# Editing an antibody Fv against a Flavobacterium T9SS type A sorting domain-containing protein

Target, T9SS type A sorting domain-containing protein: MSFDVQVAIALSPNPSNGELIKINSNLELDVIELYAVNGQLVQKIEQPTRVGEVYELKNLEKGFYLAKITTGAQSVIKKIIVQ

Starting Fv: VH: EVQLVQSGAEVKKPGSSVKVSCKASGYKVSQGFLHWVRQAPGQSLEWIGYIFSPFDYTDYNQKFKNRATLTVDNPTNTAYMELSSLRSEDTAFYYCVNSNGESSYWGQGTLVTVSS VL: DIQLTQSPSTLSASVGDRVTITCRASESPGSDRKNDATWFQQKPGKAPKLLMYAADKLHSGVPSRFSGSGSGTEFTLTISSLQPDDFATYYCQQIEFFRLSFGQGTKVEVK

Co-folded model of the target and the binder:
């Protein structure tokens, strides 16, 4: 049976005003990488801190992002809208 | 000096597939977005999809989702677009495009002609 | 999905005329100015060339007779005094969440 990491990681709110985005997961996340429309890596959070099952992304500028979230050998891609 | 150089023109029969190459110089395809866009002769520009090569993430125009495949070969710095189940209405110029909203670099275009 | 509608589809003009092309989006891609309209010029047999970005910023080497304006859902491209080199097809583009959307194009041709 395959494990679907996409379902195990949820972001809210999305769209966001950028002040705080919560990443809900019971997985231990190793890296969170945010990429802007020009392909630049604008944030990389290694060994992110969680409280309970929640990780936090804070103070994002307006725009669109691809978030690569890595846990173990697996990665999931999430689209983020900040407006 | 970003440059995108595409493979040559192709003539295909309906029902076949085509694979167009796009070799980049002046930057690494592994580092960003590469789009594919087509234009039938005398017609408007039509977005096919993109590949974001840092982790091979693809997104497609719904019209092409089941027929187009975008890939990158990092050692050769070359992107590919494959379109299957070709029809006469797929006759178009196909372009690879590196675009970040402030700059836009286009390949020279590849004419794909689909005729019986 | 954003739908971009350009008007007019075809425009007949003479050298020296002021030309205005309009691009209307079905929805705004967001409030970020870098997602404002981009304009391309295309001549027969050639790939499109970048003309303007961020609605009102001229690409390097583009003559100052070209100008752009607008925000949100409506954008314009203006050629203040049309030159022989300006007879071409013009496309607007927006990027929404990394997807490209193009207008249908406006062909500017000799009257």

Every structure and binding outcome below is a computational prediction, not a measurement.

## L:F97G+L:F98L

Judged against the starting design, the first reference, L:F97G+L:F98L confers little change in predicted binding. (H: and L: mark the heavy and light chains, each numbered sequentially; target residues have no prefix.)

In CDR-L3, L:F97 lies against F64 and I81, which glycine only grazes. L:F98 covers V37, F64, Y65 and L66, while leucine keeps just F64 and L66. H:N100 also leaves N38. A new contact between L:I95 and F64 may partly compensate. Neither edit is kept.

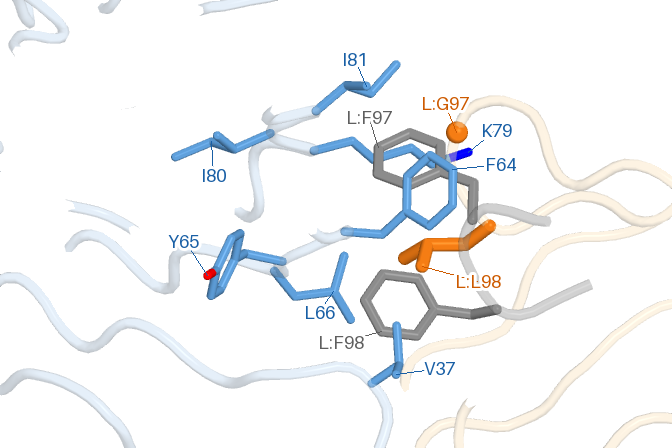
L:F97G and L:F98L near V37, F64, L66 and I81, with old side chains in gray, new ones in orange and target residues in blue. These views use one predicted model apiece and draw its polar contacts as dashes; the description keeps to bonds found in a majority of the models.

## H:D59E+L:F97V

When H:D59E+L:F97V is introduced into the reference, predicted binding improves. In CDR-H2, the longer glutamate preserves the salt bridge that H:D59 makes with K79. L:V97 retains the contacts with F64 and I81 and adds K79, so a compact branched side chain seems sufficient on this strand surface. Meanwhile H:F55 loses L66 and H:Y57 loses K79. The gain cannot be assigned to either edit alone, and both enter the reference.

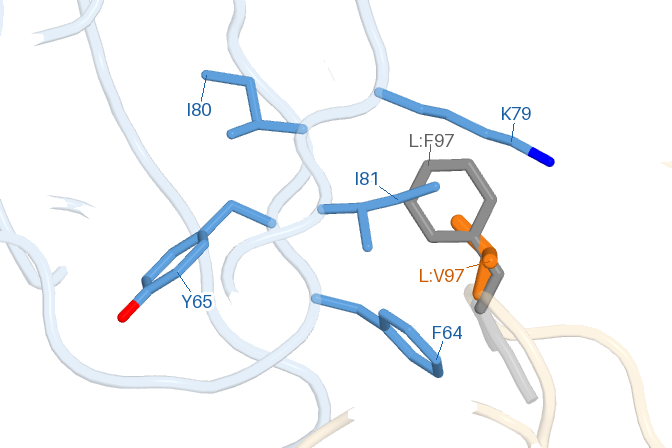
L:F97V beside F64, K79 and I81.

## H:Y57P+L:E96Q

The H:Y57P+L:E96Q change seems to hurt predicted binding. H:Y57 in CDR-H2 rests on L66 and I77, whereas proline only skims L66. Position L:96 in CDR-L3 brushes F64 as either glutamate or glutamine. Lost hydrophobic cover, perhaps with a backbone constrained by proline, is a plausible cause, though neither edit is isolated. The reference stands.

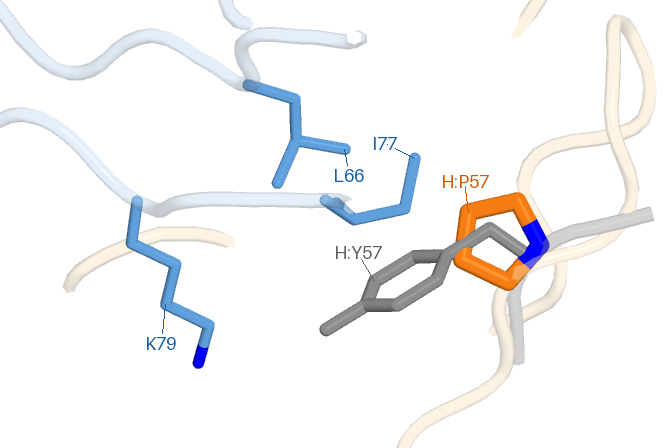
H:Y57P beside L66, I77 and K79.

## H:F33T+L:P29R

Consider H:F33T+L:P29R. Relative to the reference, predicted affinity is neither clearly raised nor lowered. In CDR-H1, threonine trades the packing of H:F33 against V37, G39 and L66 for a hydrogen bond to the V37 backbone. In CDR-L1, L:P29 grazes F64, while L:R29 makes a backbone hydrogen bond to Q83. H:P54 also meets Y35, and H:F55 regains L66. These gains may offset the missing ring. The variant is set aside.

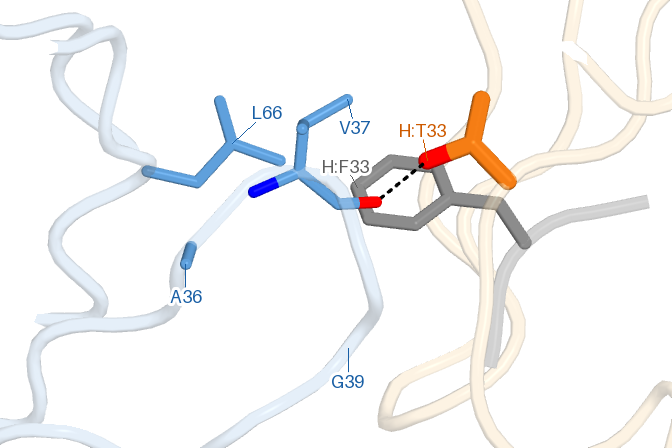
H:F33T beside V37, G39 and L66.

## H:F55L+L:S31E

According to the prediction, H:F55L+L:S31E makes the binder about as good as before at holding the target. Leucine at H:55 in CDR-H2 keeps Y35, K68 and I77 and adds L66, suggesting that this site can accept an aliphatic side chain. In CDR-L1, L:S31 sits against G63 and F64, but glutamate finds no stable partner, and L:N35 also loses F64. The reference is unchanged.

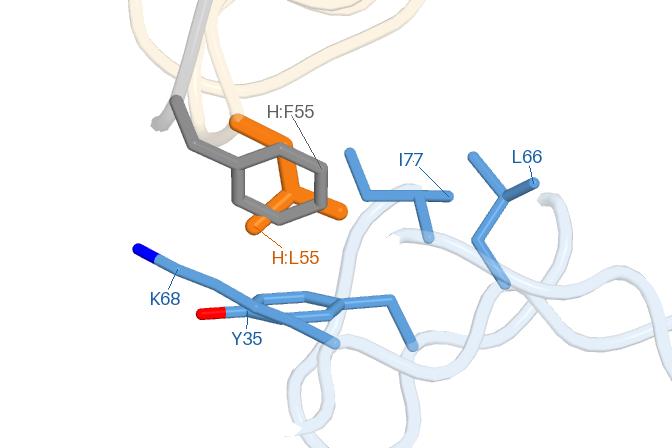
H:F55L among Y35, L66, K68 and I77.

## L:S31D+L:D32Y

Once L:S31D+L:D32Y is in the sequence, affinity is expected to stay about the same. Aspartate at L:31, like glutamate, gives up G63 and F64. L:D32 lies against K62, whereas tyrosine makes only glancing contact with P15 and Q83. These CDR-L1 contacts therefore appear dispensable. Neither edit is carried forward.

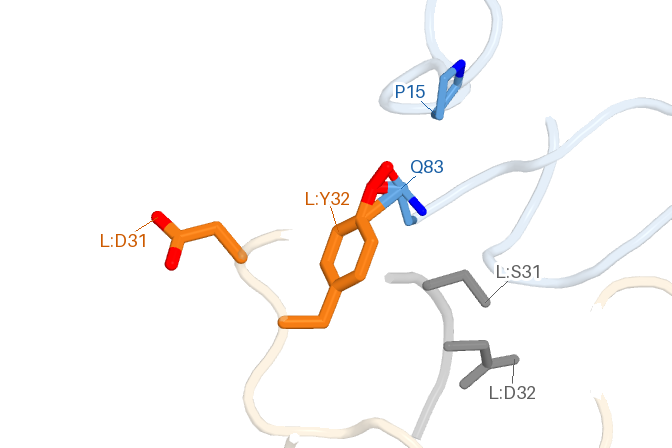
L:S31D and L:D32Y with P15 and Q83, the old binder overlaid on the new pose.

## L:D32V+L:I95L

Judged against the reference, L:D32V+L:I95L confers improved predicted binding. Valine at L:32 leaves K62 and only brushes Q83. At L:95 in CDR-L3, leucine grazes V37 and F64 much as isoleucine does. The contacts do not explain the gain, nor show which edit matters. This variant becomes the reference.

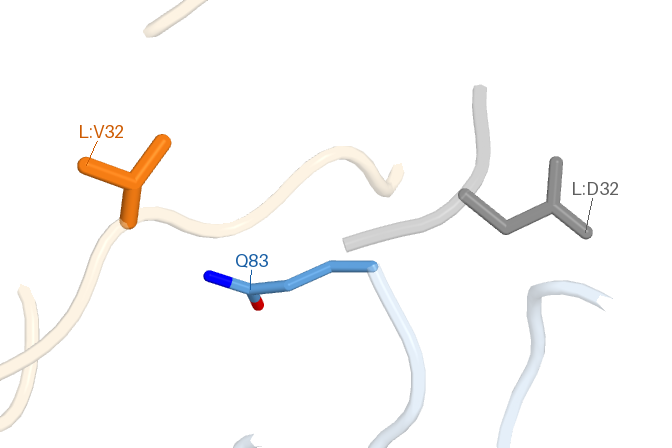
L:D32V near Q83, the old binder overlaid on the new pose.

## L:E96Y

When L:E96Y is introduced into the reference, predicted binding improves. Glutamate only skims F64, but tyrosine settles against it. A carboxylate has little to offer a phenyl ring, while an aromatic side chain can bury its nonpolar surface. That probably accounts for the gain, and fits with glutamine's failure to make firmer contact earlier. The edit is kept.

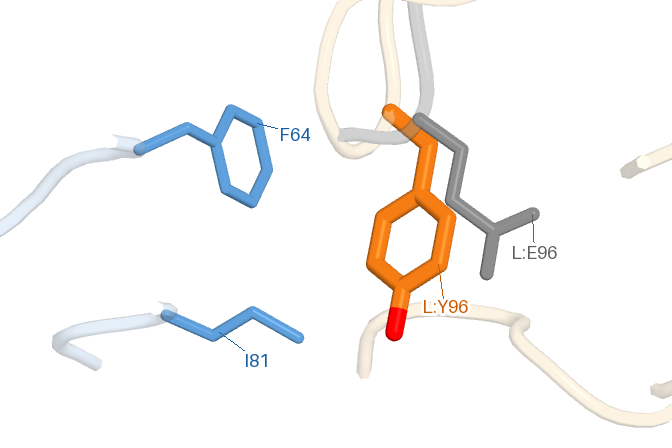
L:E96Y beside F64 and I81.

## H:F55L+L:F98L

The H:F55L+L:F98L change seems to hurt predicted binding badly. H:L55 touches Y35, L66, K68 and I77, as phenylalanine does in the current reference. L:L98 keeps V37, F64 and L66, losing Y65 and gaining K79, and L:V97 adds a backbone hydrogen bond to K79.

These modest shifts do not explain so large a drop. Each edit appeared earlier in a neutral pair, so the cost may depend on the surrounding sequence or on removing both rings together. The variant is dropped.

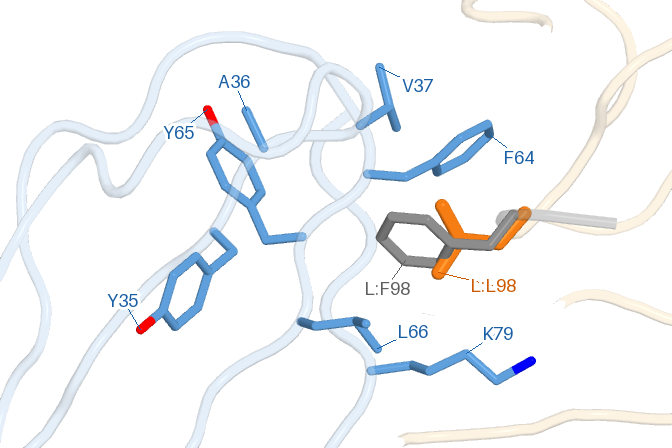
L:F98L among V37, F64, Y65, L66 and K79.

## H:F33L+H:E59R

Consider H:F33L+H:E59R. Relative to the reference, predicted affinity is sharply lowered. Leucine at H:33 loses G39 and L66 and only grazes V37, although H:P54 gains Y35 and L:F98 gains A36. Arginine at H:59 replaces the salt bridge with a positive charge close to K79. Repulsion is a likely contributor, but this pair cannot separate it from the lost packing. The reference stands.

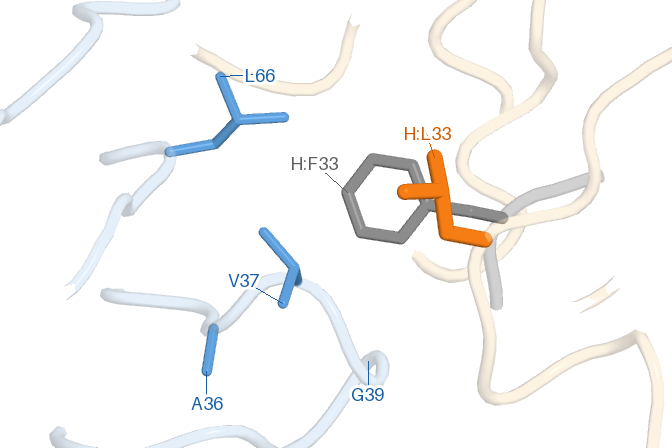
H:F33L beside V37, G39 and L66.

## H:E59L

According to the prediction, H:E59L makes the binder far worse at holding the target. Leucine cannot form the salt bridge and makes only slight contact with K79. This lone edit suggests that losing the acid is costly even without introducing a repulsive charge. H:E59 stays.

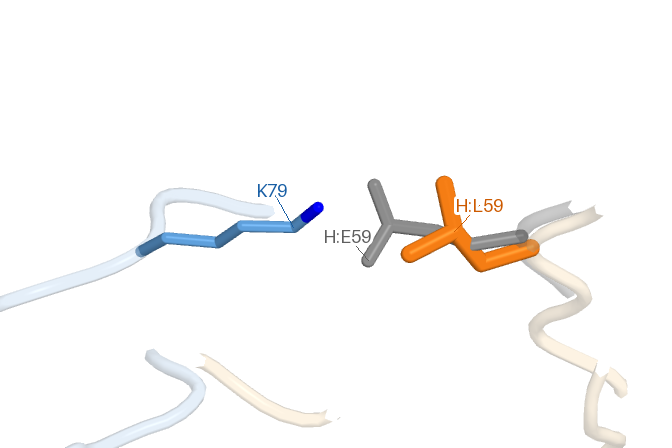
H:E59L facing K79.

## H:F52I+H:S99N

Once H:F52I+H:S99N is in the sequence, affinity is expected to be much lower. H:F52 in CDR-H2 spans Y35, G39 and L66, but isoleucine retains only L66. A flat ring may be well suited to lying over G39, which has no side chain, while reaching Y35. In CDR-H3, asparagine loses the faint contact of H:S99 with V37. The H:52 change looks the likelier cause, though it is not isolated. Neither edit is kept.

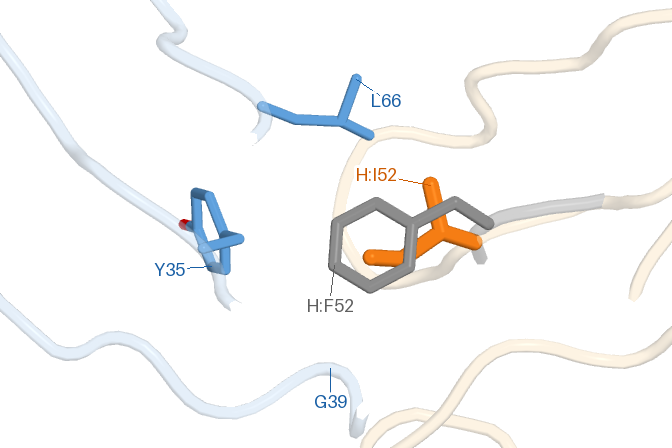
H:F52I beside Y35, G39 and L66.

## H:F33L+H:F55I

Judged against the reference, H:F33L+H:F55I confers improved predicted binding. H:L33 again withdraws from G39 and L66 and only brushes V37, while H:I55 preserves the contacts with Y35, L66, K68 and I77. H:P54 gains Y35 and L:F98 gains A36, as in the earlier H:F33L variant, so the smaller side chain may let its neighbors settle closer.

Either edit could supply the gain. Since H:F33L is tolerated here, H:E59R looks more likely to have caused the earlier drop. This variant becomes the reference.

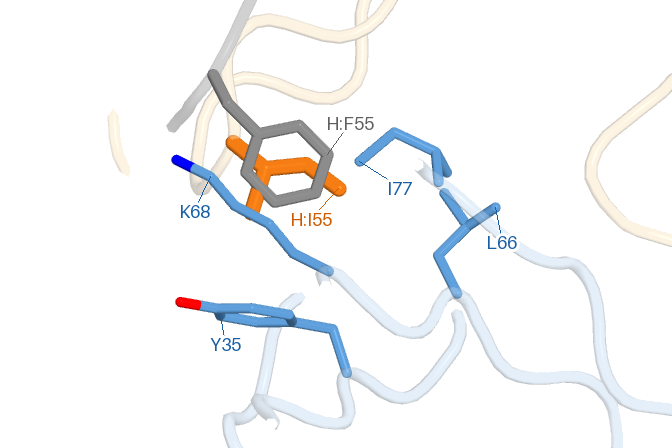
H:F55I among Y35, L66, K68 and I77.

## H:F52P+L:F98W

When H:F52P+L:F98W is introduced into the reference, predicted binding is severely weakened. In the reference, H:F52 covers Y35, G39 and L66, and L:F98 covers A36, V37, F64, Y65 and L66. The variant has no reliably modelled binding position, so its contacts cannot be read. Proline might distort CDR-H2, or tryptophan might be too bulky, but both ideas are conjecture. The reference is retained.

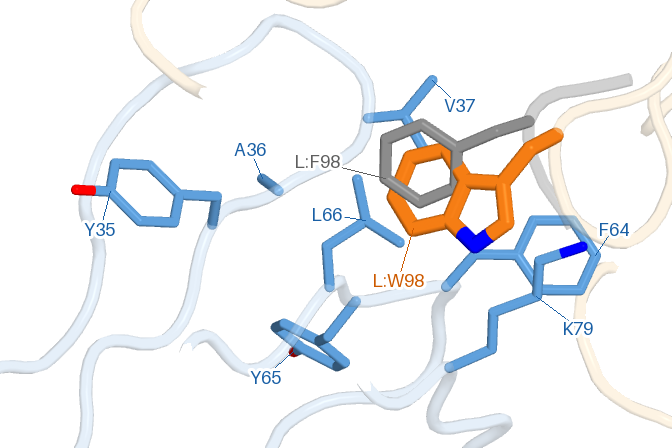
L:F98W with A36, V37, F64, Y65 and L66.

## L:S31K+L:V97F

The L:S31K+L:V97F change seems to hurt predicted binding. At L:31, a light touch on K62 becomes an equally light one on Q83. Phenylalanine at L:97 still meets F64, K79 and I81, but lacks the backbone hydrogen bond to K79 that valine makes in the current reference. The larger ring may hold the backbone away. This agrees with the earlier gain from the pair containing L:F97V, although neither comparison isolates the position. L:S31 and L:V97 stay.

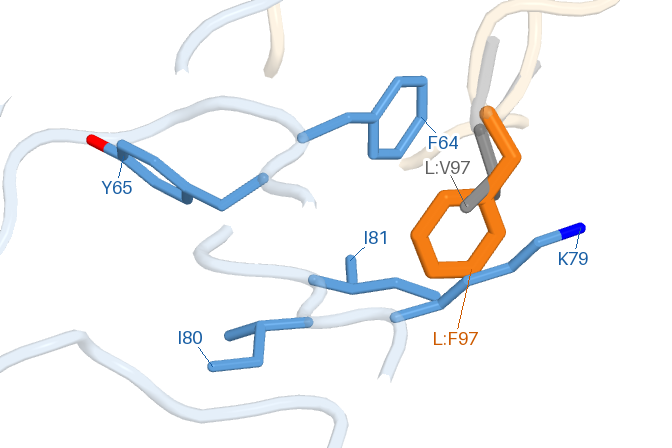
L:V97F beside F64, K79 and I81.

## The resulting design

The best design carries H:F33L+H:F55I+H:D59E+L:D32V+L:I95L+L:E96Y+L:F97V. It is predicted to bind far better than the starting Fv, with a confidently modelled interface.

Final sequence: VH: EVQLVQSGAEVKKPGSSVKVSCKASGYKVSQGLLHWVRQAPGQSLEWIGYIFSPIDYTEYNQKFKNRATLTVDNPTNTAYMELSSLRSEDTAFYYCVNSNGESSYWGQGTLVTVSS VL: DIQLTQSPSTLSASVGDRVTITCRASESPGSVRKNDATWFQQKPGKAPKLLMYAADKLHSGVPSRFSGSGSGTEFTLTISSLQPDDFATYYCQQLYVFRLSFGQGTKVEVK

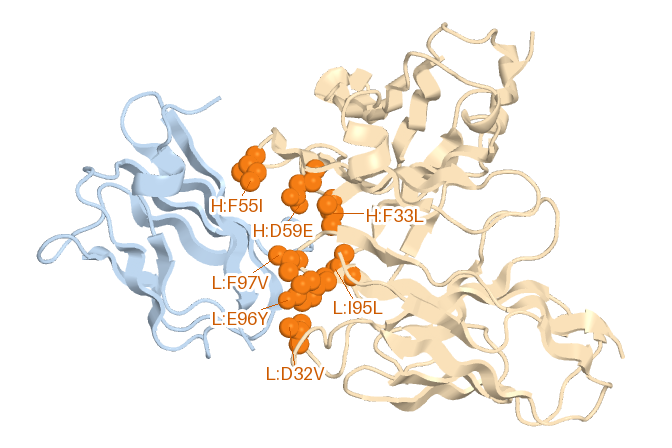
The final complex, with the target in pale blue, the binder in pale orange and side chains that differ from the start as orange spheres.

## What this target wants

The predictions favor hydrophobic cover from CDR-H2 and CDR-L3 across the strand residues Y35, F64, L66, I77 and I81, together with an acid at H:59 facing K79. The clearest evidence, from single edits, supports that acid and a tyrosine at L:96 against F64.

Paired edits point more tentatively to phenylalanine at H:52 over Y35, G39 and L66, tyrosine at H:57 over L66 and I77, and phenylalanine at L:98 across A36, V37, F64, Y65 and L66. Smaller branched residues suit other sites, namely isoleucine at H:55 and valine at L:97. H:L95 has no role here; it is the light chain's L:L95, along with H:N100, that meets the loop at V37 and N38. H:33 can do without its ring, and the CDR-L1 contacts seem less important.

The predictions argue against a positive or nonpolar residue at H:59, and for caution with proline at H:52 or H:57 and with replacing L:F98. Pairing leucines at H:55 and L:98 also fares poorly, even though each appears in a tolerated variant.